Reshaping a nanobody against an HPt domain

The starting design is a nanobody set against the helices of an HPt domain-containing protein from Cytophagales. Nothing here has been measured: every structure and effect is a prediction.

Target: MADKELIDLNQVRKIAYQDPDFTKEILNISIQEIPKITREIKTALEKKDSEASKQAVHKIKPTFYTLGSDHFGDLAKKVQDHLADGGELDSVIGEIEEIIAIEPVIIEEIKKKLTLLQGI

Starting nanobody: QVQLQESGGGLVQPGGSLRLSCAASGFTSRIKVMRWYRQAPGEEREFVAFIVSGSGYTNYADSVKGRFTISRDNGKNTLYLQMNSLKPEDTAVYFCVANSAFEPPSWGQGTQVTVSS

Backbone model:
Amino acid sequence: MADKELIDLNQVRKIAYQDPDFTKEILNISIQEIPKITREIKTALEKKDSEASKQAVHKIKPTFYTLGSDHFGDLAKKVQDHLADGGELDSVIGEIEEIIAIEPVIIEEIKKKLTLLQGI
Amino acid sequence: QVQLQESGGGLVQPGGSLRLSCAASGFTSRIKVMRWYRQAPGEEREFVAFIVSGSGYTNYADSVKGRFTISRDNGKNTLYLQMNSLKPEDTAVYFCVANSAFEPPSWGQGTQVTVSS
């Protein structure tokens, strides 16, 4: 199996139409937005609020796909679909907690990708 | 709330192998991501690998891909790093790190790996 990048810079470039400045902008926006949305997820889960949890996970899902972080995009989709179908919040707590716990790793990797884009 | 203890470091010749272990204790059921980092003298900490507890999804730094393997022992709360084809540039203190959803990351004290002729 080929190792899948946590952040796929080729995917981000594709979204940015190969524009280096737009590529950097997407990464910068993600650094700001992922922590905000993760805080929403945490708050919703602490309150055991299924609807708020669904909405917050729905909100972060496209950011994962834009970054090429398909494992976490798929995980977010699984959680959202489960809750939308009326599934119990308790049965997806583990998955939601994985999404929360990866945040510092994702942020660290986005920053590394920005450094790489210093223009060789 | 989680304590981490690394072991398995040592002195090894280039091309050799070591297996690092990290024993987790305390509220280990809350751990969702486990990681290895390393730090050589005078350098910043460097990401090595991580594993997600539920899915088993793994990721590696480019510098160790194909040589290092991260794994976890089901039910024993032990994280492993199998290091093969070791090089002098792998010399560092290796740290185990655990991430949970609602607590700050926990770090071990580190174990020294020295790769020298």
């Amino acid at each position: 199996m080929a190792d899948k990048e946590l952040i796929d810079l080729n995917q981000v470039r594709k979204i940015a139409y190969q524009d280096p400045d737009f590529t950097k902008e997407i990464l910068n926006i993600s650094i700001q937005e992922i922590p905000k949305i993760t805080r929403e997820i945490k708050t919703a889960l602490e309150k055991k609020d299924s609807e708020a949890s669904k909405q917050a996970v729905h909100k972060i899902k496209p950011t994962f796909y834009t970054l090429g972080s398909d494992h976490f995009g798929d995980l977010a989709k699984k959680v959202q679909d489960h809750l939308a179908d009326g599934g119990e919040l308790d049965s997806v707590i583990g998955e939601i907690e994985e999404i929360i716990a990866i945040e510092p790793v994702i942020i660290e990797e986005i920053k590394k990708k920005l450094t790489l884009l210093q223009g060789i | 709330q989680v304590q981490l203890q690394e072991s398995g470091g040592g002195l090894v010749q280039p091309g050799g192998s070591l297996r690092l272990s990290c024993a987790a204790s305390g509220f280990t059921s809350r751990i969702k991501v486990m990681r290895w980092y390393r730090q050589a003298p005078g350098e910043e900490r460097e990401f090595v690998a991580f594993i997600v507890s539920g899915s088993g999804y793994t990721n590696y730094a480019d510098s160790v891909k194909g040589r290092f393997t991260i794994s976890r022992d089901n039910g024993k709360n032990t994280l492993y790093l199998q290091m093969n084809s070791l090089k002098p540039e792998d010399t560092a203190v290796y740290f185990c790190v655990a991430n949970s959803a609602f607590e700050p990351p926990s770090w071990g004290q580190g174990t020294q790996v020295t790769v020298s002729s």

Numbering runs sequentially along each chain. The binder's CDR1 lies across the helix bearing target E97, E98, A101, I102 and V105. CDR2 extends toward target H71, F72 and the loop around L6, CDR3 reaches target K42, L45 and E46, and framework Y37 hydrogen-bonds to target E108. All mutations are in the binder, and each mutant is compared with the reference, the best design so far.

F50Q replaces a CDR2 ring resting on target L6, I102 and V105. For this binder, the mutation is predicted to hinder binding. Glutamine only grazes those residues, and its polar amide probably suits the hydrophobic patch poorly.

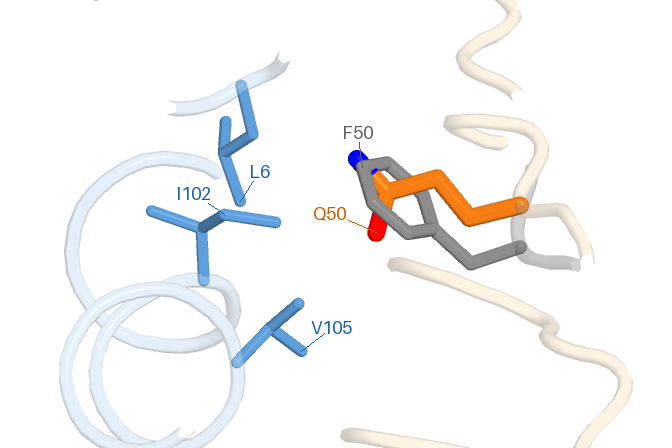
F50Q beside target L6, I102 and V105, with the old side chain gray, the new one orange and target residues blue. These views use one predicted model apiece and draw its polar contacts as dashes; only those that persist from model to model count as bonds in the text.

S55N, A101D and F102K come together. In the binder, S55 grazes target H71 and E98, A101 meets target E97 and I100, and F102 lies against target K42, L45, E46 and E97. With these mutations, the predicted hold loosens greatly. No reliable pose emerges. Aspartate near target E97 may be repelled, but its effect is not isolated.

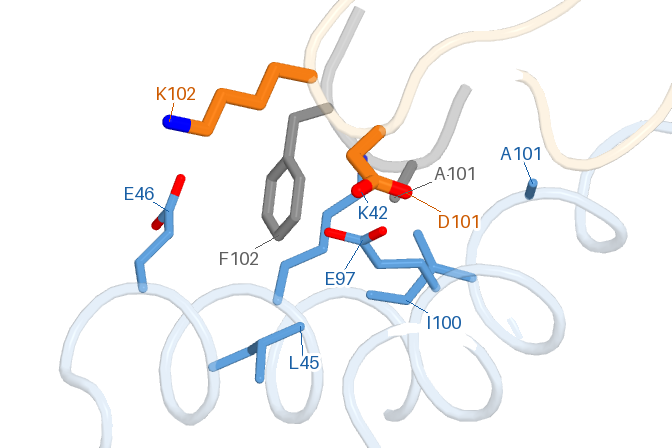
F102K and A101D laid onto the reference pose, near target L45, E97 and I100.

S55T, A101N and F102W alter the same positions, facing the same target residues. Predicted binding suffers severely. The mutant cannot be placed with confidence, and the larger CDR3 side chains may crowd the helices.

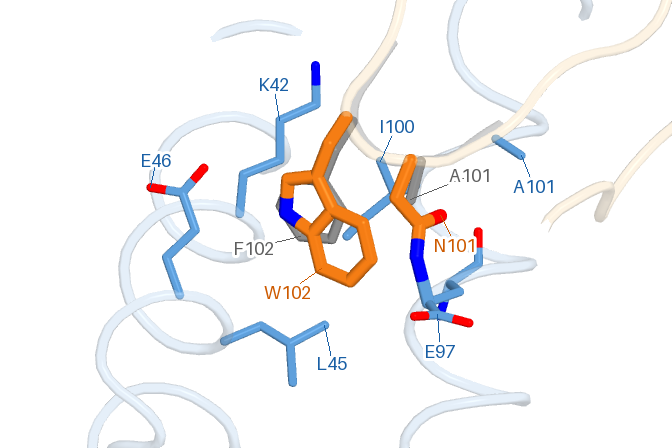
F102W and A101N near target L45, E97 and I100.

G54K changes a glycine whose backbone hydrogen-bonds to target E98, and S100T a serine skimming target A101. Binding drops in the model. K54 forms a salt bridge with target E95, and binder K65 and N99 gain bonds to the target backbone, but the E98 bond disappears. That loss may outweigh the gains.

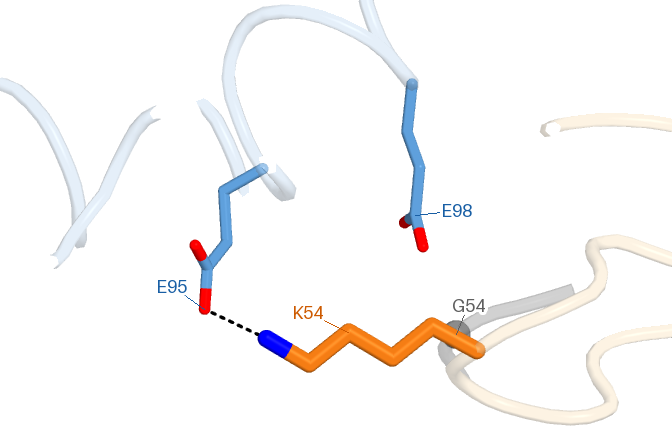
G54K with target E95 and E98.

K32A removes a CDR1 lysine that lies along target E97, E98 and A101 and forms a salt bridge with E97. Alongside it, S53T and S55T replace serines grazing target E98 and, for S55, H71. The set is predicted to help binding and becomes the reference. A32 touches target E98, T53 remains peripheral, and T55 rests against and hydrogen-bonds to target H71. Binder R30 now pairs with target E97 and E98 and bonds to the G94 backbone, perhaps using room the lysine vacates. No single mutation can be credited.

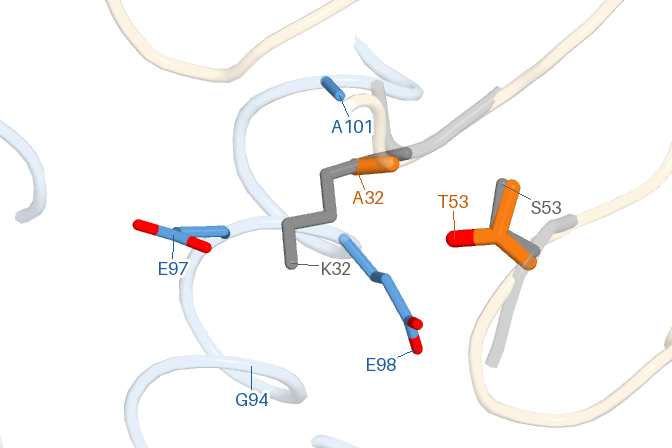
K32A and S53T near target G94, E97 and E98.

N59D alters an amide bonded to the backbone of target K4, while A101I enlarges the alanine against target E97 and I100. With both present, the hold is expected to loosen sharply. The pose is uncertain; added charge near target E5 or added bulk in CDR3 could be responsible.

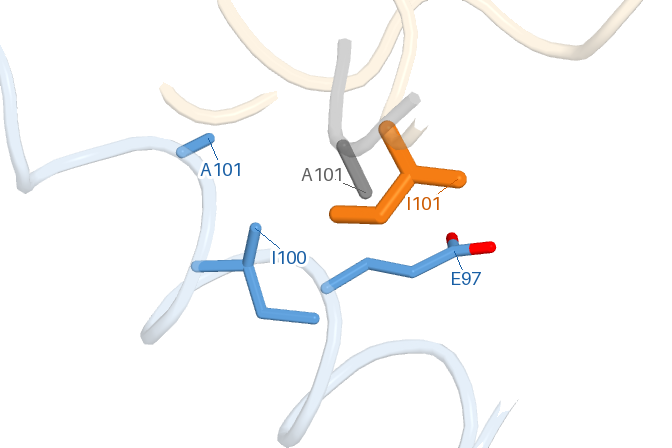
A101I near target E97, I100 and A101.

A32N replaces the alanine against target E98, and T55L the threonine bonded to target H71. Computed binding suffers badly, with no dependable pose. Leucine cannot supply the hydroxyl's hydrogen bond, although asparagine may also contribute.

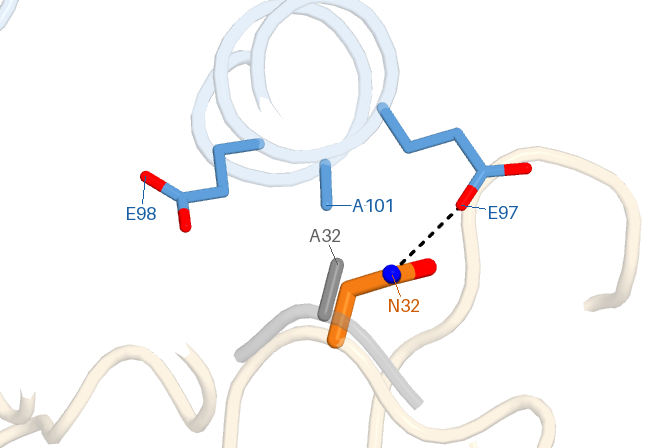
A32N near target E97, E98 and A101.

R30N replaces the arginine engaging target G94, E97 and E98. Predicted binding drops steeply, and the binder finds no convincing placement. A short, neutral amide cannot form the salt bridges, which may be part of the cause.

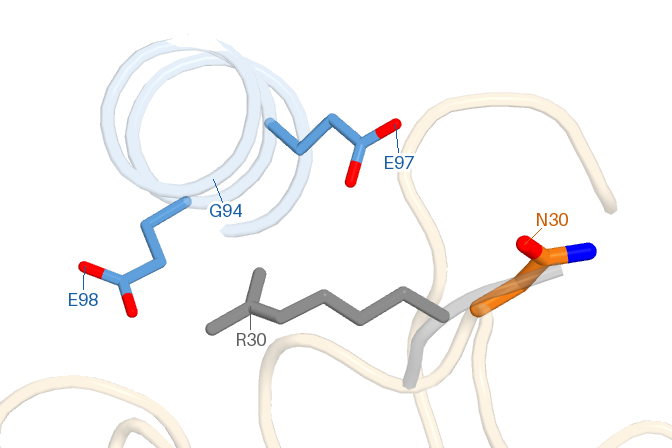
R30N near target G94, E97 and E98.

A32K restores lysine beside target E98, while A101S and F102Y add hydroxyls to side chains meeting target E97 and I100, and K42, L45 and E46, respectively. The combination is predicted to hinder binding greatly. With no trustworthy pose, the contacts offer no explanation.

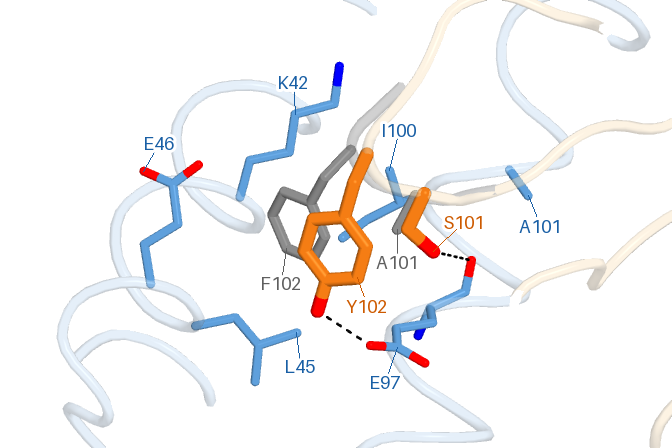
A101S and F102Y near target L45, E46, E97 and I100.

V52T swaps a methyl for a hydroxyl in a CDR2 residue touching target F72 and E98. The modelled hold tightens, and this mutant becomes the reference. T52 keeps those contacts, binder T55 gains side-chain and backbone hydrogen bonds to target E98, and binder A32 reaches target E97. Threonine probably suits the glutamate's polar surroundings while preserving valine's shape.

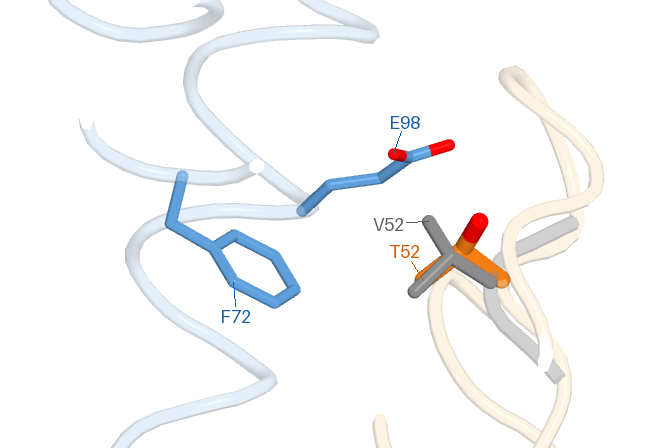
V52T with target F72 and E98.

N59Y replaces the asparagine bonded to the backbone of target K4. Predicted binding suffers. Tyrosine lies against target E5 and L6 and bonds to the L6 backbone instead, apparently a poor exchange for the original bond.

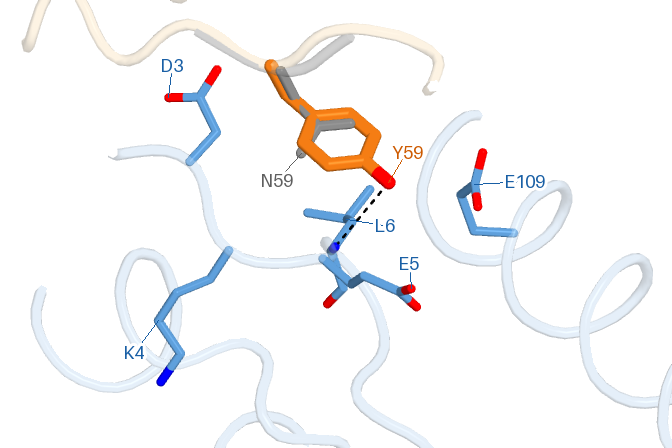
N59Y beside target K4, E5 and L6.

A32R replaces the alanine against target E97 and E98, and F102R the ring against target K42, L45 and E46. Binding holds about steady in the model, and the reference stays. The new arginines form salt bridges with target E97, while binder R30 loses its own. They may be competing for one partner, with any gain offset by the lost ring contacts.

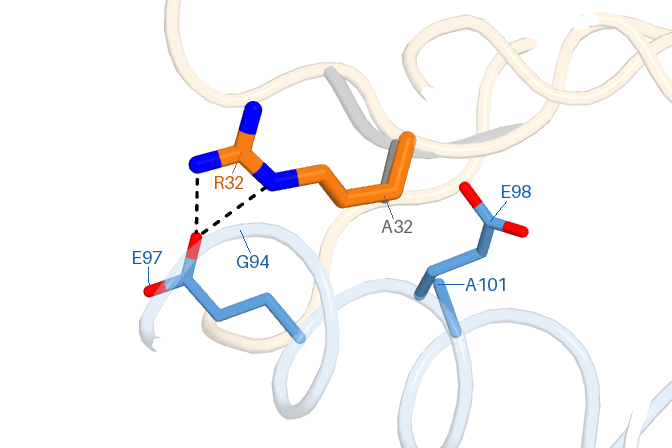
A32R near target E97, E98 and A101.

R30Y, F50R and N99I change, respectively, a salt bridge to target E97, a ring against target L6, F72, I102 and V105, and a bond to the target A101 backbone. Together they are predicted to hinder binding severely. No pose is reliable. Charge in the hydrophobic patch is one plausible cause among several.

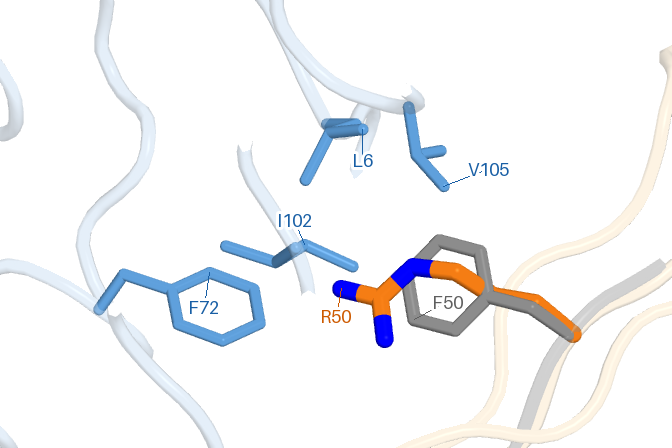
F50R laid onto the reference pose, near target L6, F72, I102 and V105.

N59R replaces the residue bonded to the target K4 backbone, and S100E the serine skimming target A101. The expected hold loosens greatly. R59 touches target E5 without a salt bridge, E100 finds no steady partner, and binder A32 leaves target E98, although binder T52 bonds to it. The lost backbone bond and extra acid near an acidic helix may both matter.

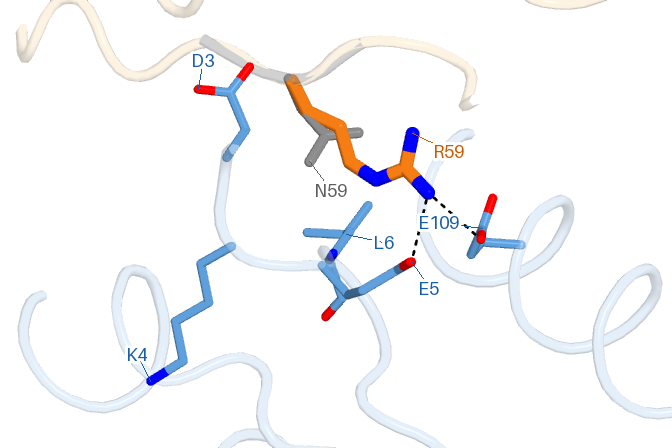
N59R beside target K4, E5 and L6.

F50V shrinks the ring against target L6, F72, I102 and V105, and S100T again changes the serine by target A101. Predicted binding improves, giving a new reference. V50 only brushes target I102 and V105, and T100 remains marginal. Elsewhere in the binder, T52 bonds to target E98, T55 reaches target L75, Y57 bonds to the target K4 backbone, and D62 no longer sits close to target E5. A small side chain that, unlike glutamine, stays nonpolar may let CDR2 settle, though the two mutations are not separated.

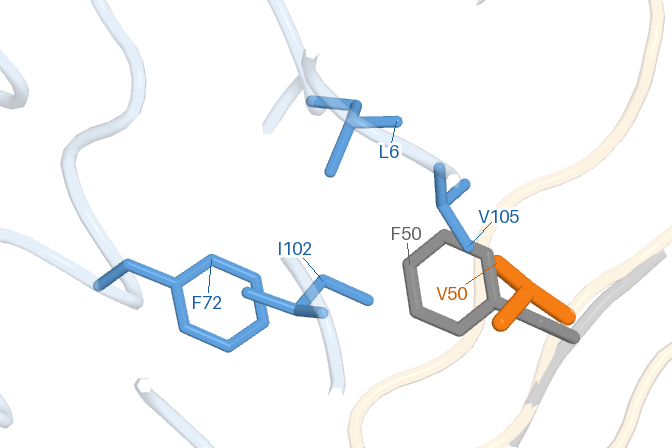
F50V with target L6, F72, I102 and V105.

Y57E replaces a CDR2 tyrosine that lies against target K4, L6, H71 and F72 and bonds to the K4 and L6 backbone. Modelled binding falls steeply. Glutamate keeps only target H71, binder T55 loses target L75, and binder D62 again approaches the like-charged target E5. The ring probably ties the target's loop and helix to CDR2 in a way glutamate cannot.

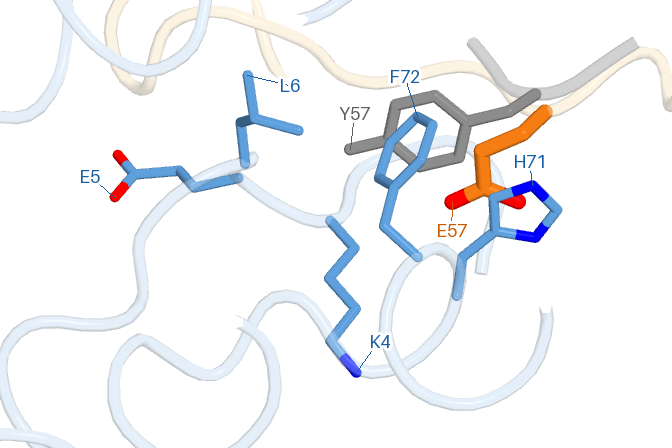
Y57E near target K4, L6, H71 and F72.

R30S removes the salt bridge to target E97, and R35T shortens an arginine resting on target V105. The pair is predicted to be roughly binding-neutral and is not kept. The new residues only graze those partners. Binder F47 gains target V105 and E109 and binder A32 regains target E97, perhaps offsetting contacts lost by binder Y57 and N99. R30 thus seems dispensable in this setting, so charge alone may not explain the R30N result.

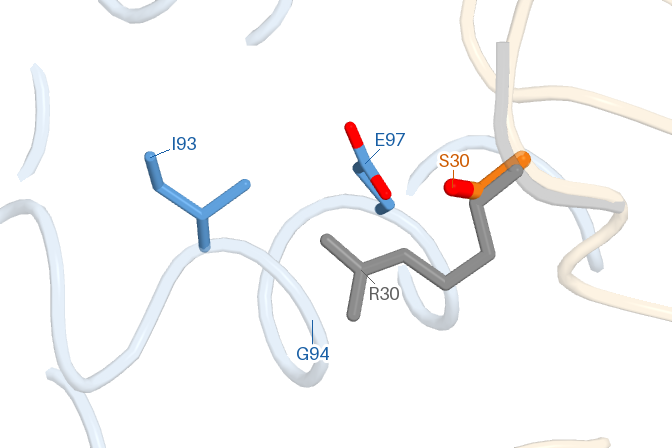
R30S near target I93, G94 and E97.

T52F replaces the threonine that touches and hydrogen-bonds to target E98. The predicted hold loosens sharply. The ring meets target F72, E98 and I102 but cannot make that bond. Binder V33 loses target I102 and binder Y57 loses part of its grip on the target loop, despite a new salt bridge from binder R35 to target E108. Bulk here probably displaces its neighbors.

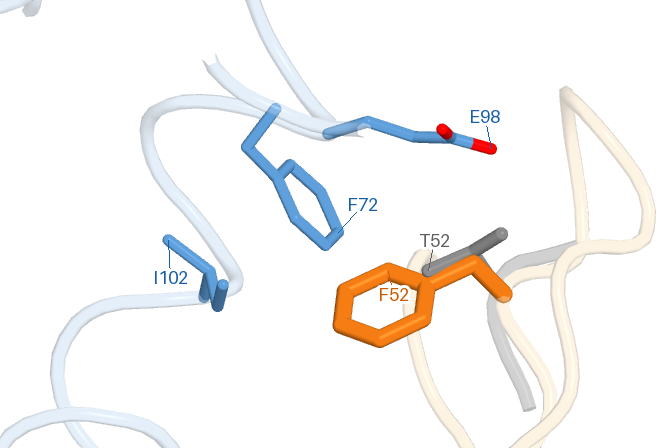
T52F with target F72, E98 and I102.

The best design carries K32A, F50V, V52T, S53T, S55T and S100T. It has a confidently modelled interface and is predicted to bind far better than the start.

Final nanobody: QVQLQESGGGLVQPGGSLRLSCAASGFTSRIAVMRWYRQAPGEEREFVAVITTGTGYTNYADSVKGRFTISRDNGKNTLYLQMNSLKPEDTAVYFCVANTAFEPPSWGQGTQVTVSS

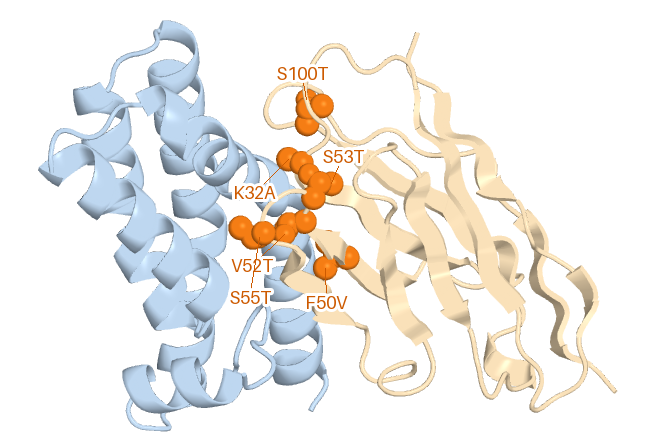
The final complex, with the target pale blue, the binder pale orange and side chains that differ from the start as orange spheres.

The predictions favor a compact, hydrogen-bonding CDR2 around target E98 and H71, with threonines at binder 52 and 55 and glycine at 54. They favor tyrosine at binder 57 to span target K4, L6, H71 and F72, asparagine at 59, and a small nonpolar residue at 50 facing target I102 and V105. Target E97 accepts a basic partner, here binder R30, but extra arginines bring no predicted gain. Binder V33, Y37 and A101 complete the contact along that helix, while F102 covers target L45, though it is replaceable in at least one combination. The predictions argue against bulk at binder 52, polar residues at 50, glutamate at 57 and, less certainly because other mutations always accompany it, anything larger than alanine at binder 101.